The target is a bacterial RelE-family toxin, from a toxin-antitoxin system. The site is an exposed beta strand and its surroundings, including a helix and the C-terminal loop.

Target sequence: MQYPDAEQPLKAWVDEAKNAQWRSPHDIKEKYKNASILKNNRVVFNIKGNEYRLIVSIFYPAGWLYIKFIGTHKQYDTIDANIIELKEFKK

Starting nanobody (VHH): QVQLVESGGGLVQPGGSLRLSCAASGFTFSGDRIDQMGWFRQAPGQGLEAVAAIKLRSGTAYYADSVKGRFTISRDNSKNTLYLQMNSLRAEDTAVYYCAALERDFKILHGSSAYWGQGTLVTVSS

Predicted complex (target, then binder):
């Protein structure tokens, strides 16, 4: 298990996201005031305070949430949040 | 084993049209396992973005703002095939297009939570 102290905060985020009806970035910022809104419908969430970053791409019309990155804030500083993809799409 | 195979990509001039196909196997569109499908694209040097989605049971379609009015997603249950009709193509539509399938009740996609095709290249260039 790569980030054991993030397990419960991430589980809480997942439960909230599954039940959310996010229709726009405004809906997200109402609940997650410190989330960063990026280009191309990407959002950066803080997990366990400022210790971890979660990048999600959101297709608002269908309500799809696509996870792009989860890591420490230090790892986050080494990647481009606007374009990072999971390993399956590195071409 | 779910498999998705895209076809129909190619070189087309601005203003032209293409129709992409995604042949599915390992499930039926009328079943309960897979309830949504869609198209994603990835332009050179860019992240993957959703283009269109369809609920297989109802036929309800959803589109990114950038393609509304130009692209149409549809499916043919008898052929187990998803389509994307792309009209009025622009240079910014140049990308590799991927077909995706989502299992019932999945809303959060990560890595192996969706099934993906290999992609088909669309190039819009004069």
């Amino acid at each position: 298990m790569q980030y054991p102290d993030a397990e419960q905060p991430l589980k809480a985020w997942v439960d909230e996201a599954k039940n959310a009806q996010w229709r726009s970035p405004h809906d997200i910022k109402e609940k997650y005031k410190n989330a960063s809104i990026l280009k191309n419908n990407r959002v950066v969430f803080n997990i366990k305070g400022n210790e971890y970053r979660l990048i999600v791409s959101i297709f608002y019309p269908a309500g799809w949430l696509y996870i792009k990155f989860i890591g420490t804030h230090k790892q986050y500083d080494t990647i481009d949040a606007n374009i990072i993809e999971l390993k399956e799409f590195k071409k | 084993q779910v498999q998705l195979v895209e076809s129909g990509g190619g070189l087309v001039q601005p203003g032209g049209s293409l129709r992409l196909s995604c042949a599915a196997s390992g499930f039926t569109f009328s079943g309960d396992r897979i309830d949504q499908m869609g198209w994603f694209r990835q332009a050179p040097g860019q992240g993957l973005e959703a283009v269109a989605a369809i609920k297989l049971r109802s036929g309800t379609a959803y589109y990114a703002d950038s393609v509304k009015g130009r692209f149409t997603i549809s499916r043919d249950n008898s052929k187990n095939t998803l389509y994307l009709q792309m009209n009025s193509l622009r240079a910014e539509d140049t990308a590799v297009y991927y077909c995706a399938a989502l299992e019932r009740d999945f809303k959060i996609l990560h890595g192996s939570s969706a099934y993906w095709g290999q992609g088909t290249l669309v190039t819009v260039s004069s």

Numbering is sequential along each chain. Initially, binder CDR3 residues K107 and L109 paired backbones with target L65 and I67, while the framework and CDR2 covered target F59, W64 and F89. All structures and binding effects here were computed, not measured.

## Candidate 1: positions 38, 62, 112

What G to K at position 38, Y to W at position 62 and S to N at position 112 did, basically, was cut predicted binding sharply. No reliable pose emerged, so contacts could not explain why. The larger side chains at 38 and 62 may have fitted poorly near target W64 and F59.

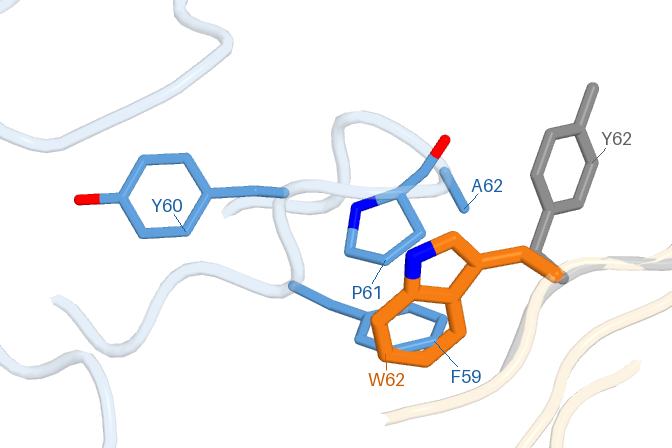
Y to W at position 62, overlaid on the earlier pose, with the old side chain gray, the new orange, and target F59, Y60, P61 and A62 blue. These views use one predicted model apiece and draw its polar contacts as dashes; the discussion ignores those that don't recur across predictions.

## Candidate 2: positions 107, 112

The complex bearing K to R at position 107 and S to G at position 112 was predicted to be about as tight as the original. Arginine kept the backbone bond to target L65 but lost lysine's contacts with target K18, A20 and G63, at no evident net cost. Neither swap was kept.

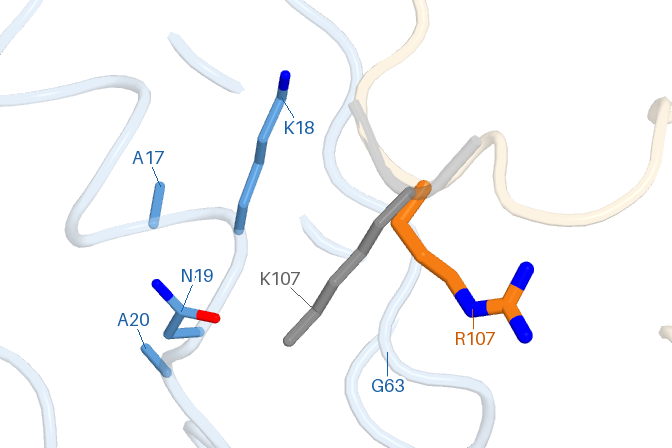
K to R at position 107, with target K18, A20 and G63.

## Candidate 3: positions 38, 110

For G to E at position 38 and H to W at position 110, the predicted outcome was a gain of affinity. In CDR1, glycine had only grazed target W64, whereas glutamate lay against it and hydrogen-bonded to target Y66. Tryptophan kept histidine's contact with target I67, offering more nonpolar surface. Either could have helped, and this became the best design so far.

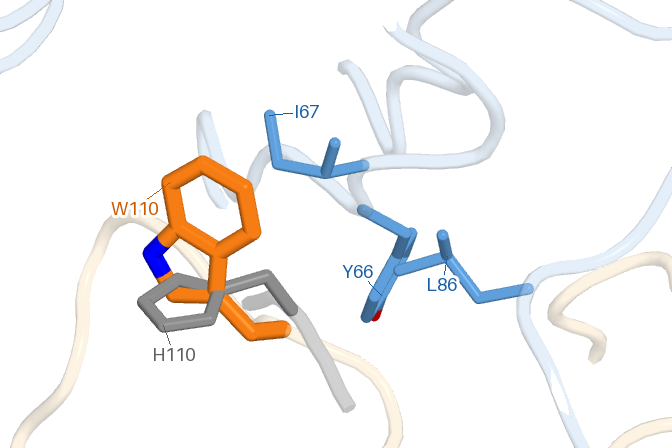
H to W at position 110, with target Y66, I67 and L86.

## Candidate 4: positions 107, 108, 115

Applied together, K to W at position 107, I to Q at position 108 and Y to Q at position 115 were predicted to be highly detrimental. The pose moved, and tryptophan lacked lysine's hydrogen bonds to the target backbone. Isoleucine had nestled among target V14, K18, L65 and I67, while glutamine found no stable partner, plausibly being too polar for that pocket.

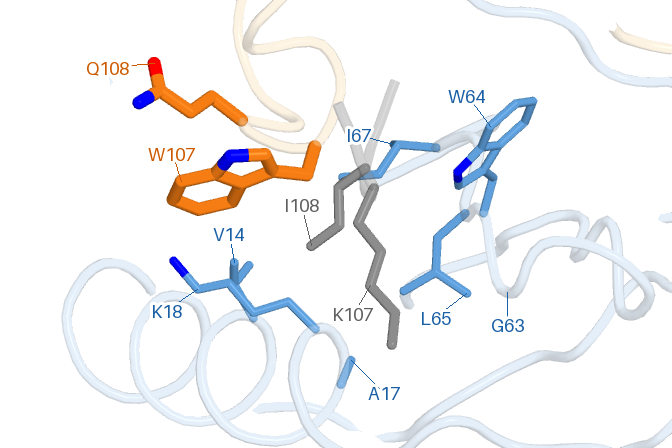
K to W at position 107 and I to Q at position 108, with target V14, K18, L65 and I67.

## Candidate 5: positions 62, 111

Introduced into the best design so far, Y to F at position 62 and G to Y at position 111 produced no net change in predicted binding. In CDR2, phenylalanine covered target F59, P61, A62 and W64 as tyrosine had, suggesting the hydroxyl was dispensable. Binder Y111 reached target Y66 and K68 without apparent benefit. Neither swap was retained.

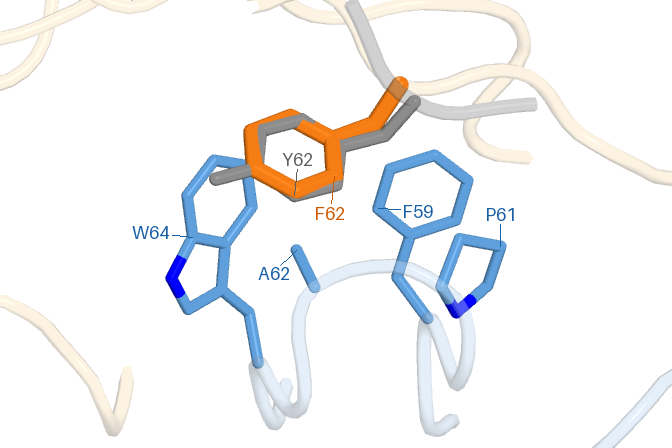
Y to F at position 62, with target F59, P61, A62 and W64.

## Candidate 6: positions 53, 108, 111

With A to Y at position 53, I to V at position 108 and G to K at position 111, the binder was predicted to badly underperform the best design so far. Its placement was too uncertain to read contacts from. Binder A53 had sat against target W64, so tyrosine may have lacked room.

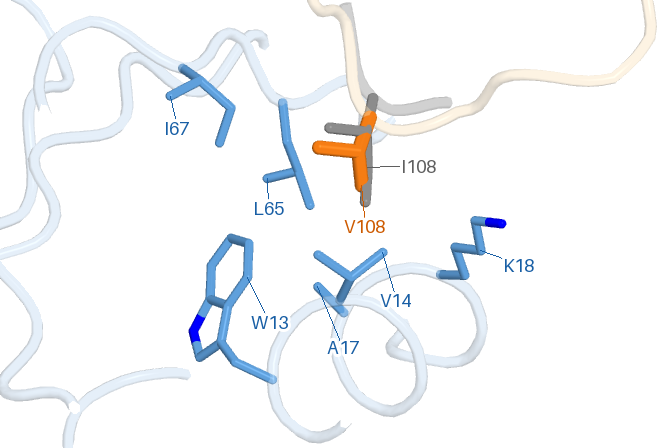
I to V at position 108, with target V14, K18, L65 and I67.

## Candidate 7: positions 109, 110

Basically, L to S at position 109 and W to I at position 110 reduced predicted binding. Serine preserved the strand pairing and the contact with target Y66, and isoleucine still met target I67, so the contacts explained little. Losing the broad indole surface was one possible cause.

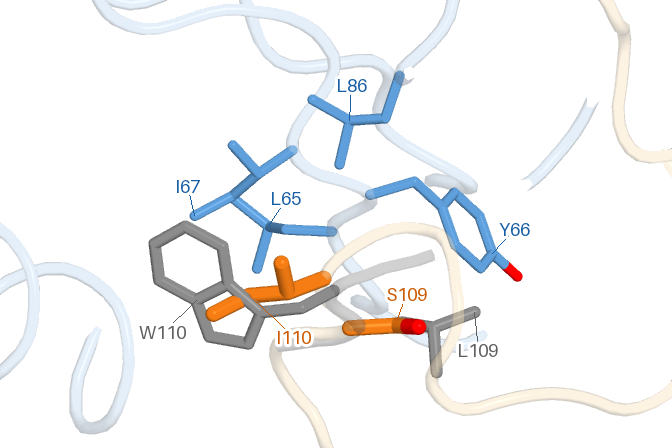
L to S at position 109 and W to I at position 110, with target L65, Y66 and I67.

## Candidate 8: positions 111, 112, 115

The complex carrying G to H at position 111, S to D at position 112 and Y to E at position 115 was predicted to be about as tight as before. Binder position 112 lost contact with target F89, and no new residue did more than brush the target. These side chains seemed peripheral, and none was kept.

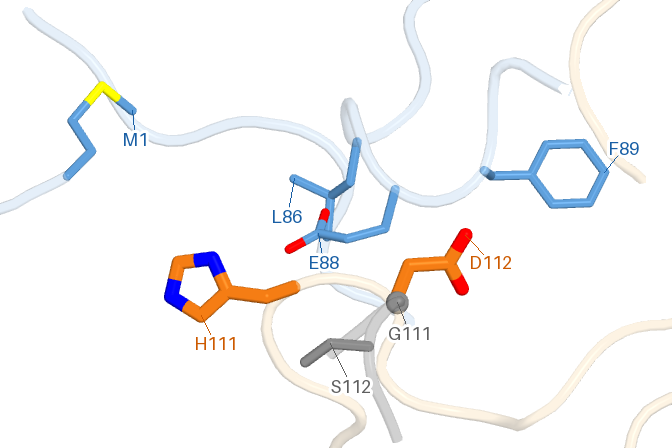
G to H at position 111 and S to D at position 112, with target L86, E88 and F89.

## Candidate 9: positions 62, 106, 111

For Y to Q at position 62, F to L at position 106 and G to A at position 111, the prediction was a loss of affinity. Glutamine still met target F59, P61 and A62 but missed W64. Leucine stayed marginal, and alanine picked up target L86. An aromatic at 62 may cover its nonpolar patch better, though that swap was not isolated.

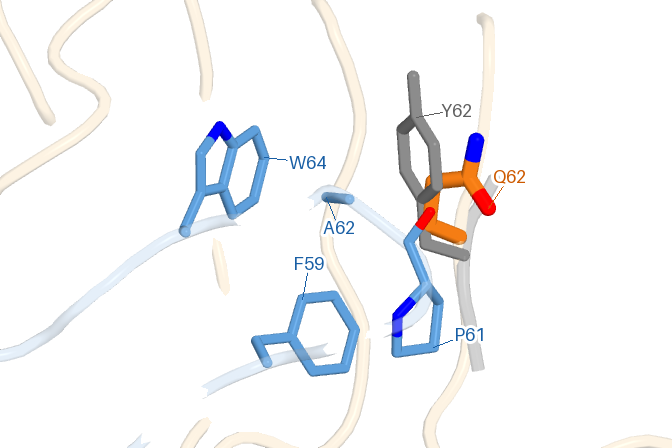
Y to Q at position 62, with target F59, P61, A62 and W64.

## Candidate 10: positions 108, 115

Applied to this binder, I to Q at position 108 and Y to W at position 115 were predicted to hurt binding. The pose shifted, with glutamine leaving isoleucine's pocket to lie against target Y66, I67, L86 and F89. Binder K107 lost hydrogen bonds to target A17 and K18, while tryptophan reached target K90. Isoleucine had probably helped hold the loop in register.

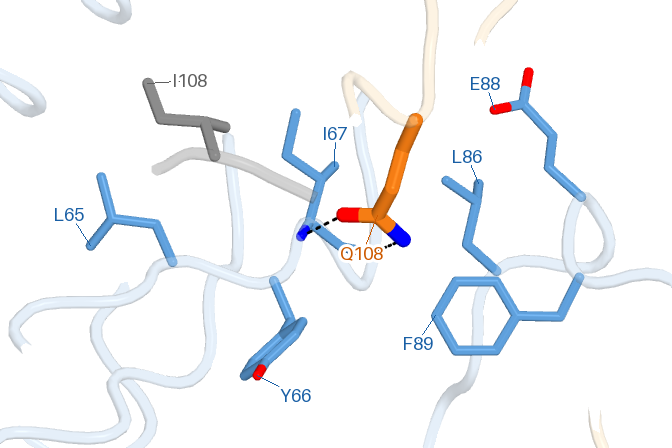
I to Q at position 108, with the old binder overlaid on the new pose beside target Y66, I67, L86 and F89.

## Candidate 11: positions 107, 108

Introducing K to F at position 107 and I to R at position 108 produced a large loss in predicted binding. Phenylalanine gave up lysine's hydrogen bonds and settled against target W13, V14 and I67, while arginine lay on target W64 and Y66. Binder L109 lost its strand pairing. The loop apparently rearranged to put a hydrophobic group in the pocket and keep the charge out.

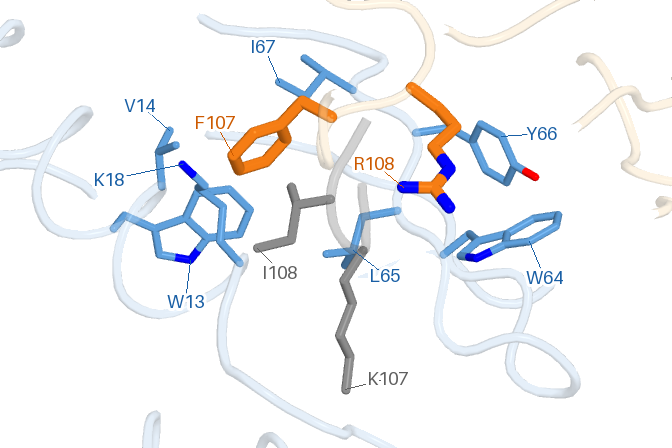
K to F at position 107 and I to R at position 108, with the old binder overlaid on the new pose beside target W13, V14, W64 and Y66.

## Candidate 12: positions 112, 113

With S to G at position 112 and S to P at position 113, the binder was predicted to outperform the best design so far. Position 112 released target F89, but proline met target Y66 where serine had had no lasting contact. Binder G111 gained a backbone bond to target I67, and binder W110 reached target L86 and F89. Flexible glycine beside rigid proline may have favored a turn that extended the pairing. Both swaps were carried forward.

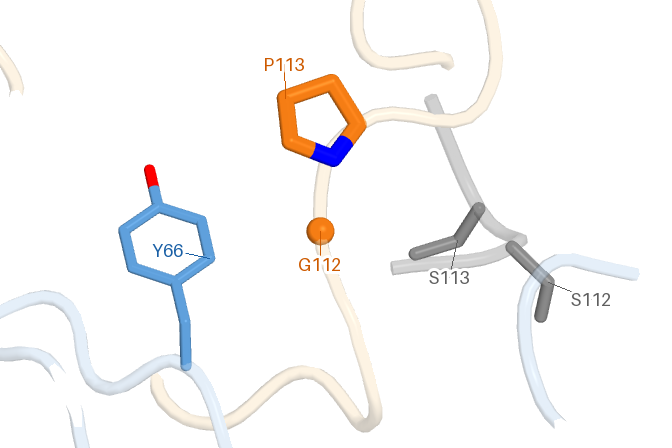
S to G at position 112 and S to P at position 113, with the old binder overlaid on the new pose beside target Y66.

## Candidate 13: positions 102, 107, 109

What L to P at position 102, K to R at position 107 and L to S at position 109 did was greatly weaken predicted binding. Position 102 had no stable contact before or after. Arginine added hydrogen bonds to the backbone of target A17 and G63 but stopped leaning on target K18, and serine lost leucine's contact with target Y66. Their effects could not be separated here.

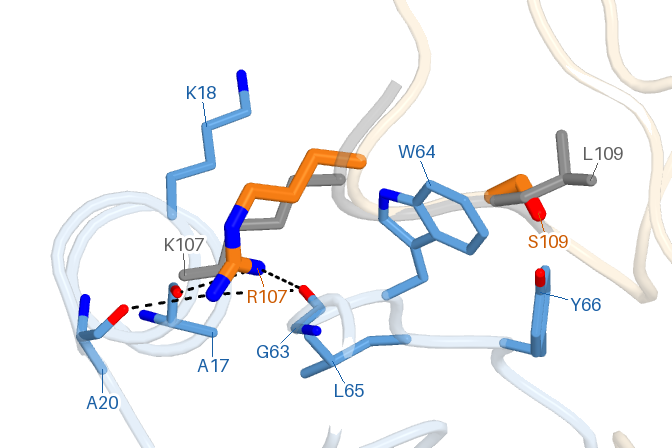
K to R at position 107 and L to S at position 109, with target A17, K18, G63 and Y66.

## Candidate 14: positions 107, 109

The complex with just K to R at position 107 and L to S at position 109 was predicted to be far looser than with the best design so far. Both residues behaved as in candidate 13, and binder W110 again lost target F89. Proline at 102 was therefore not needed for a large drop.

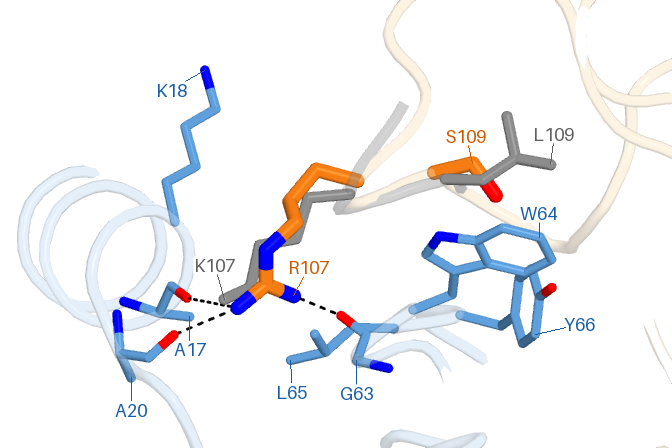
K to R at position 107 and L to S at position 109, with target K18, A20, L65 and Y66.

## Candidate 15: positions 102, 107

For L to P at position 102 and K to R at position 107, the predicted outcome was a large loss of affinity. Proline again made no lasting contact. Arginine bonded to the backbone of target K18 instead of A20 and lost lysine's packing against K18. Shared with candidates 13 and 14, it became the main suspect, although the starting loop had tolerated it.

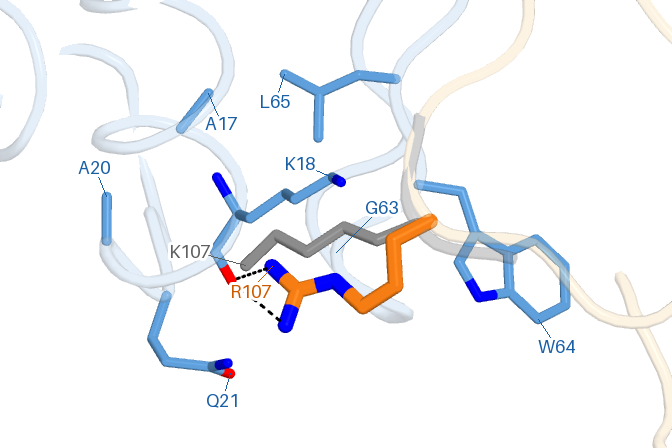
K to R at position 107, with target K18, A20 and L65.

## Candidate 16: positions 38, 108, 111

Together, E to D at position 38, I to V at position 108 and G to N at position 111 were predicted to be very damaging to binding. The shorter aspartate lost the hydrogen bond to target Y66. Valine kept target L65 and I67 but no longer reached the helix, and asparagine lost glycine's backbone bonds to target I67 and K68. Any of these could have mattered.

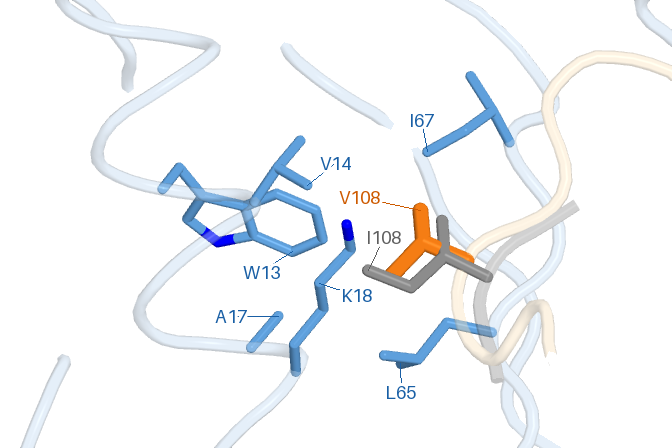
I to V at position 108, with target V14, A17, K18, L65 and I67.

## Candidate 17: positions 105, 107

Introduced into the best design so far, D to G at position 105 and K to R at position 107 produced a steep fall in predicted binding. Aspartate had only skimmed target W64, and glycine made no stable contact. Arginine bonded to the backbone of target A17, K18, A20 and G63, yet again lost the packing against K18. Its extra hydrogen bonds may have come with a poorer fit.

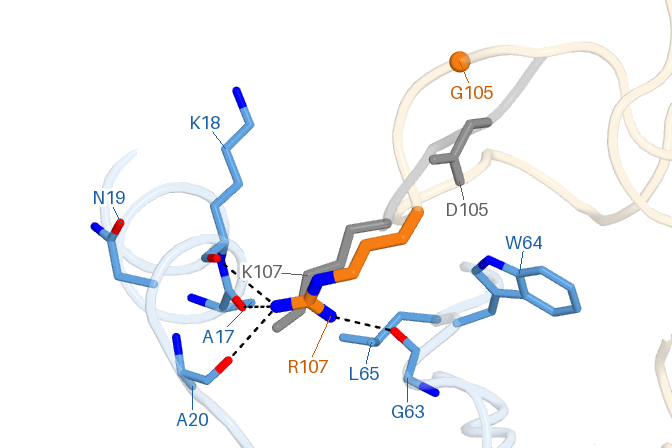
D to G at position 105 and K to R at position 107, with target A17, K18, A20 and G63.

## Candidate 18: positions 38, 105, 109

With E to G at position 38, D to G at position 105 and L to S at position 109, the binder was predicted to outperform the best design so far. All three shed contacts with target W64 or Y66, though serine kept the strand pairing. Meanwhile, binder Q36 and F40 regained contacts with target W64, and binder L48 its backbone bond to target E85. Smaller side chains may have let the nanobody's body settle closer.

All three swaps were kept. Two had accompanied binder R107 in earlier losses, which further implicated that arginine.

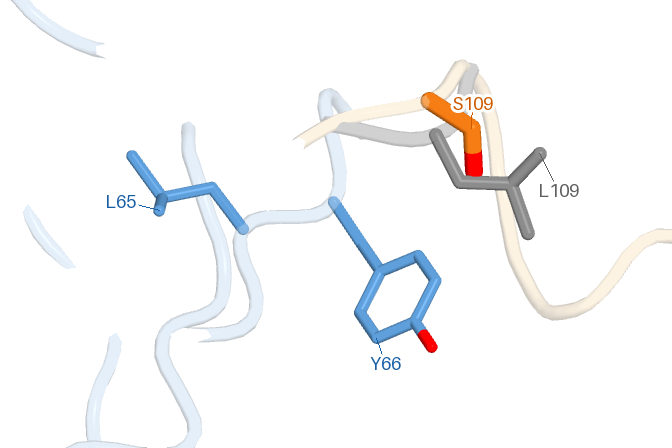
L to S at position 109, with target L65 and Y66.

## Candidate 19: positions 106, 107

What F to W at position 106 and K to A at position 107 did was reduce predicted binding heavily. Phenylalanine had by now settled on target W64 and Y66, and the bulkier tryptophan held neither. Alanine kept the backbone bond to target L65 but lost target K18 and A20. Either loss could explain the result.

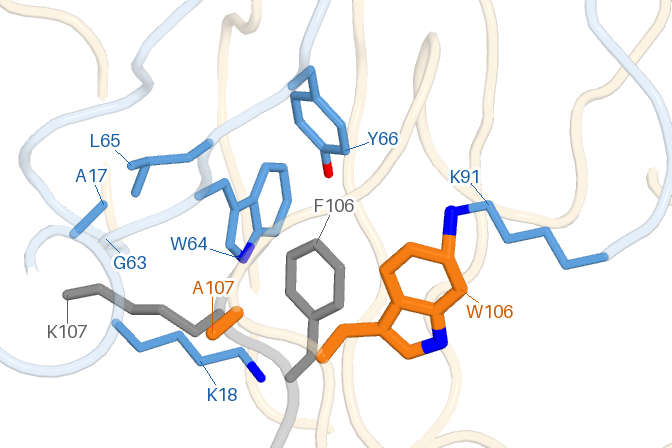
F to W at position 106 and K to A at position 107, with target K18, W64, L65 and Y66.

## What the predictions favor

Candidate 18 was the best overall, with far better predicted binding than the start. Its net changes were G105, S109, W110, G112 and P113.

Final sequence: QVQLVESGGGLVQPGGSLRLSCAASGFTFSGDRIDQMGWFRQAPGQGLEAVAAIKLRSGTAYYADSVKGRFTISRDNSKNTLYLQMNSLRAEDTAVYYCAALERGFKISWGGPAYWGQGTLVTVSS

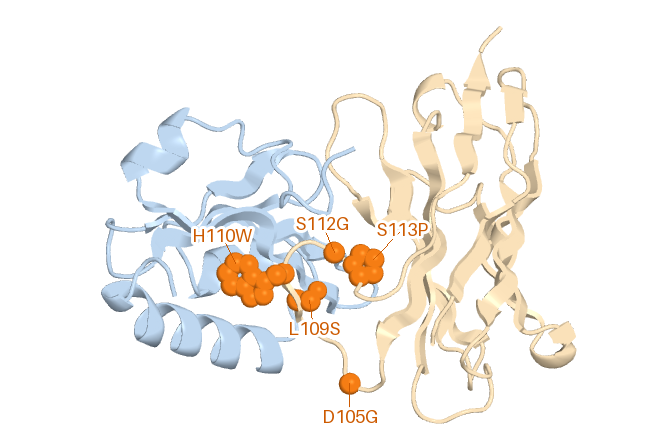
The whole final complex, with the target pale blue, the binder pale orange and side chains that differ from the start as orange spheres.

The predictions favor a CDR3 that pairs with target L65 and I67 through the backbone of binder residues 107, 109 and 111. Serine suffices at 109, and glycine at 111 followed by glycine and proline appears to suit the extended pairing. Along that stretch, they favor lysine at 107 against the target helix end, isoleucine at 108 between helix and strand, and tryptophan at 110 against target L10, I67, I70 and L86.

Around this core, they favor binder F106 on target W64 and Y66, tyrosine or phenylalanine at binder position 62, and room for binder Q36 and F40 to reach target W64.

Because swaps always came in groups, the things to avoid are inferences: polar, charged or shorter side chains at binder position 108, replacements for lysine at 107 (even arginine, once the loop is remodelled) and, more tentatively, extra bulk at 53 or 106.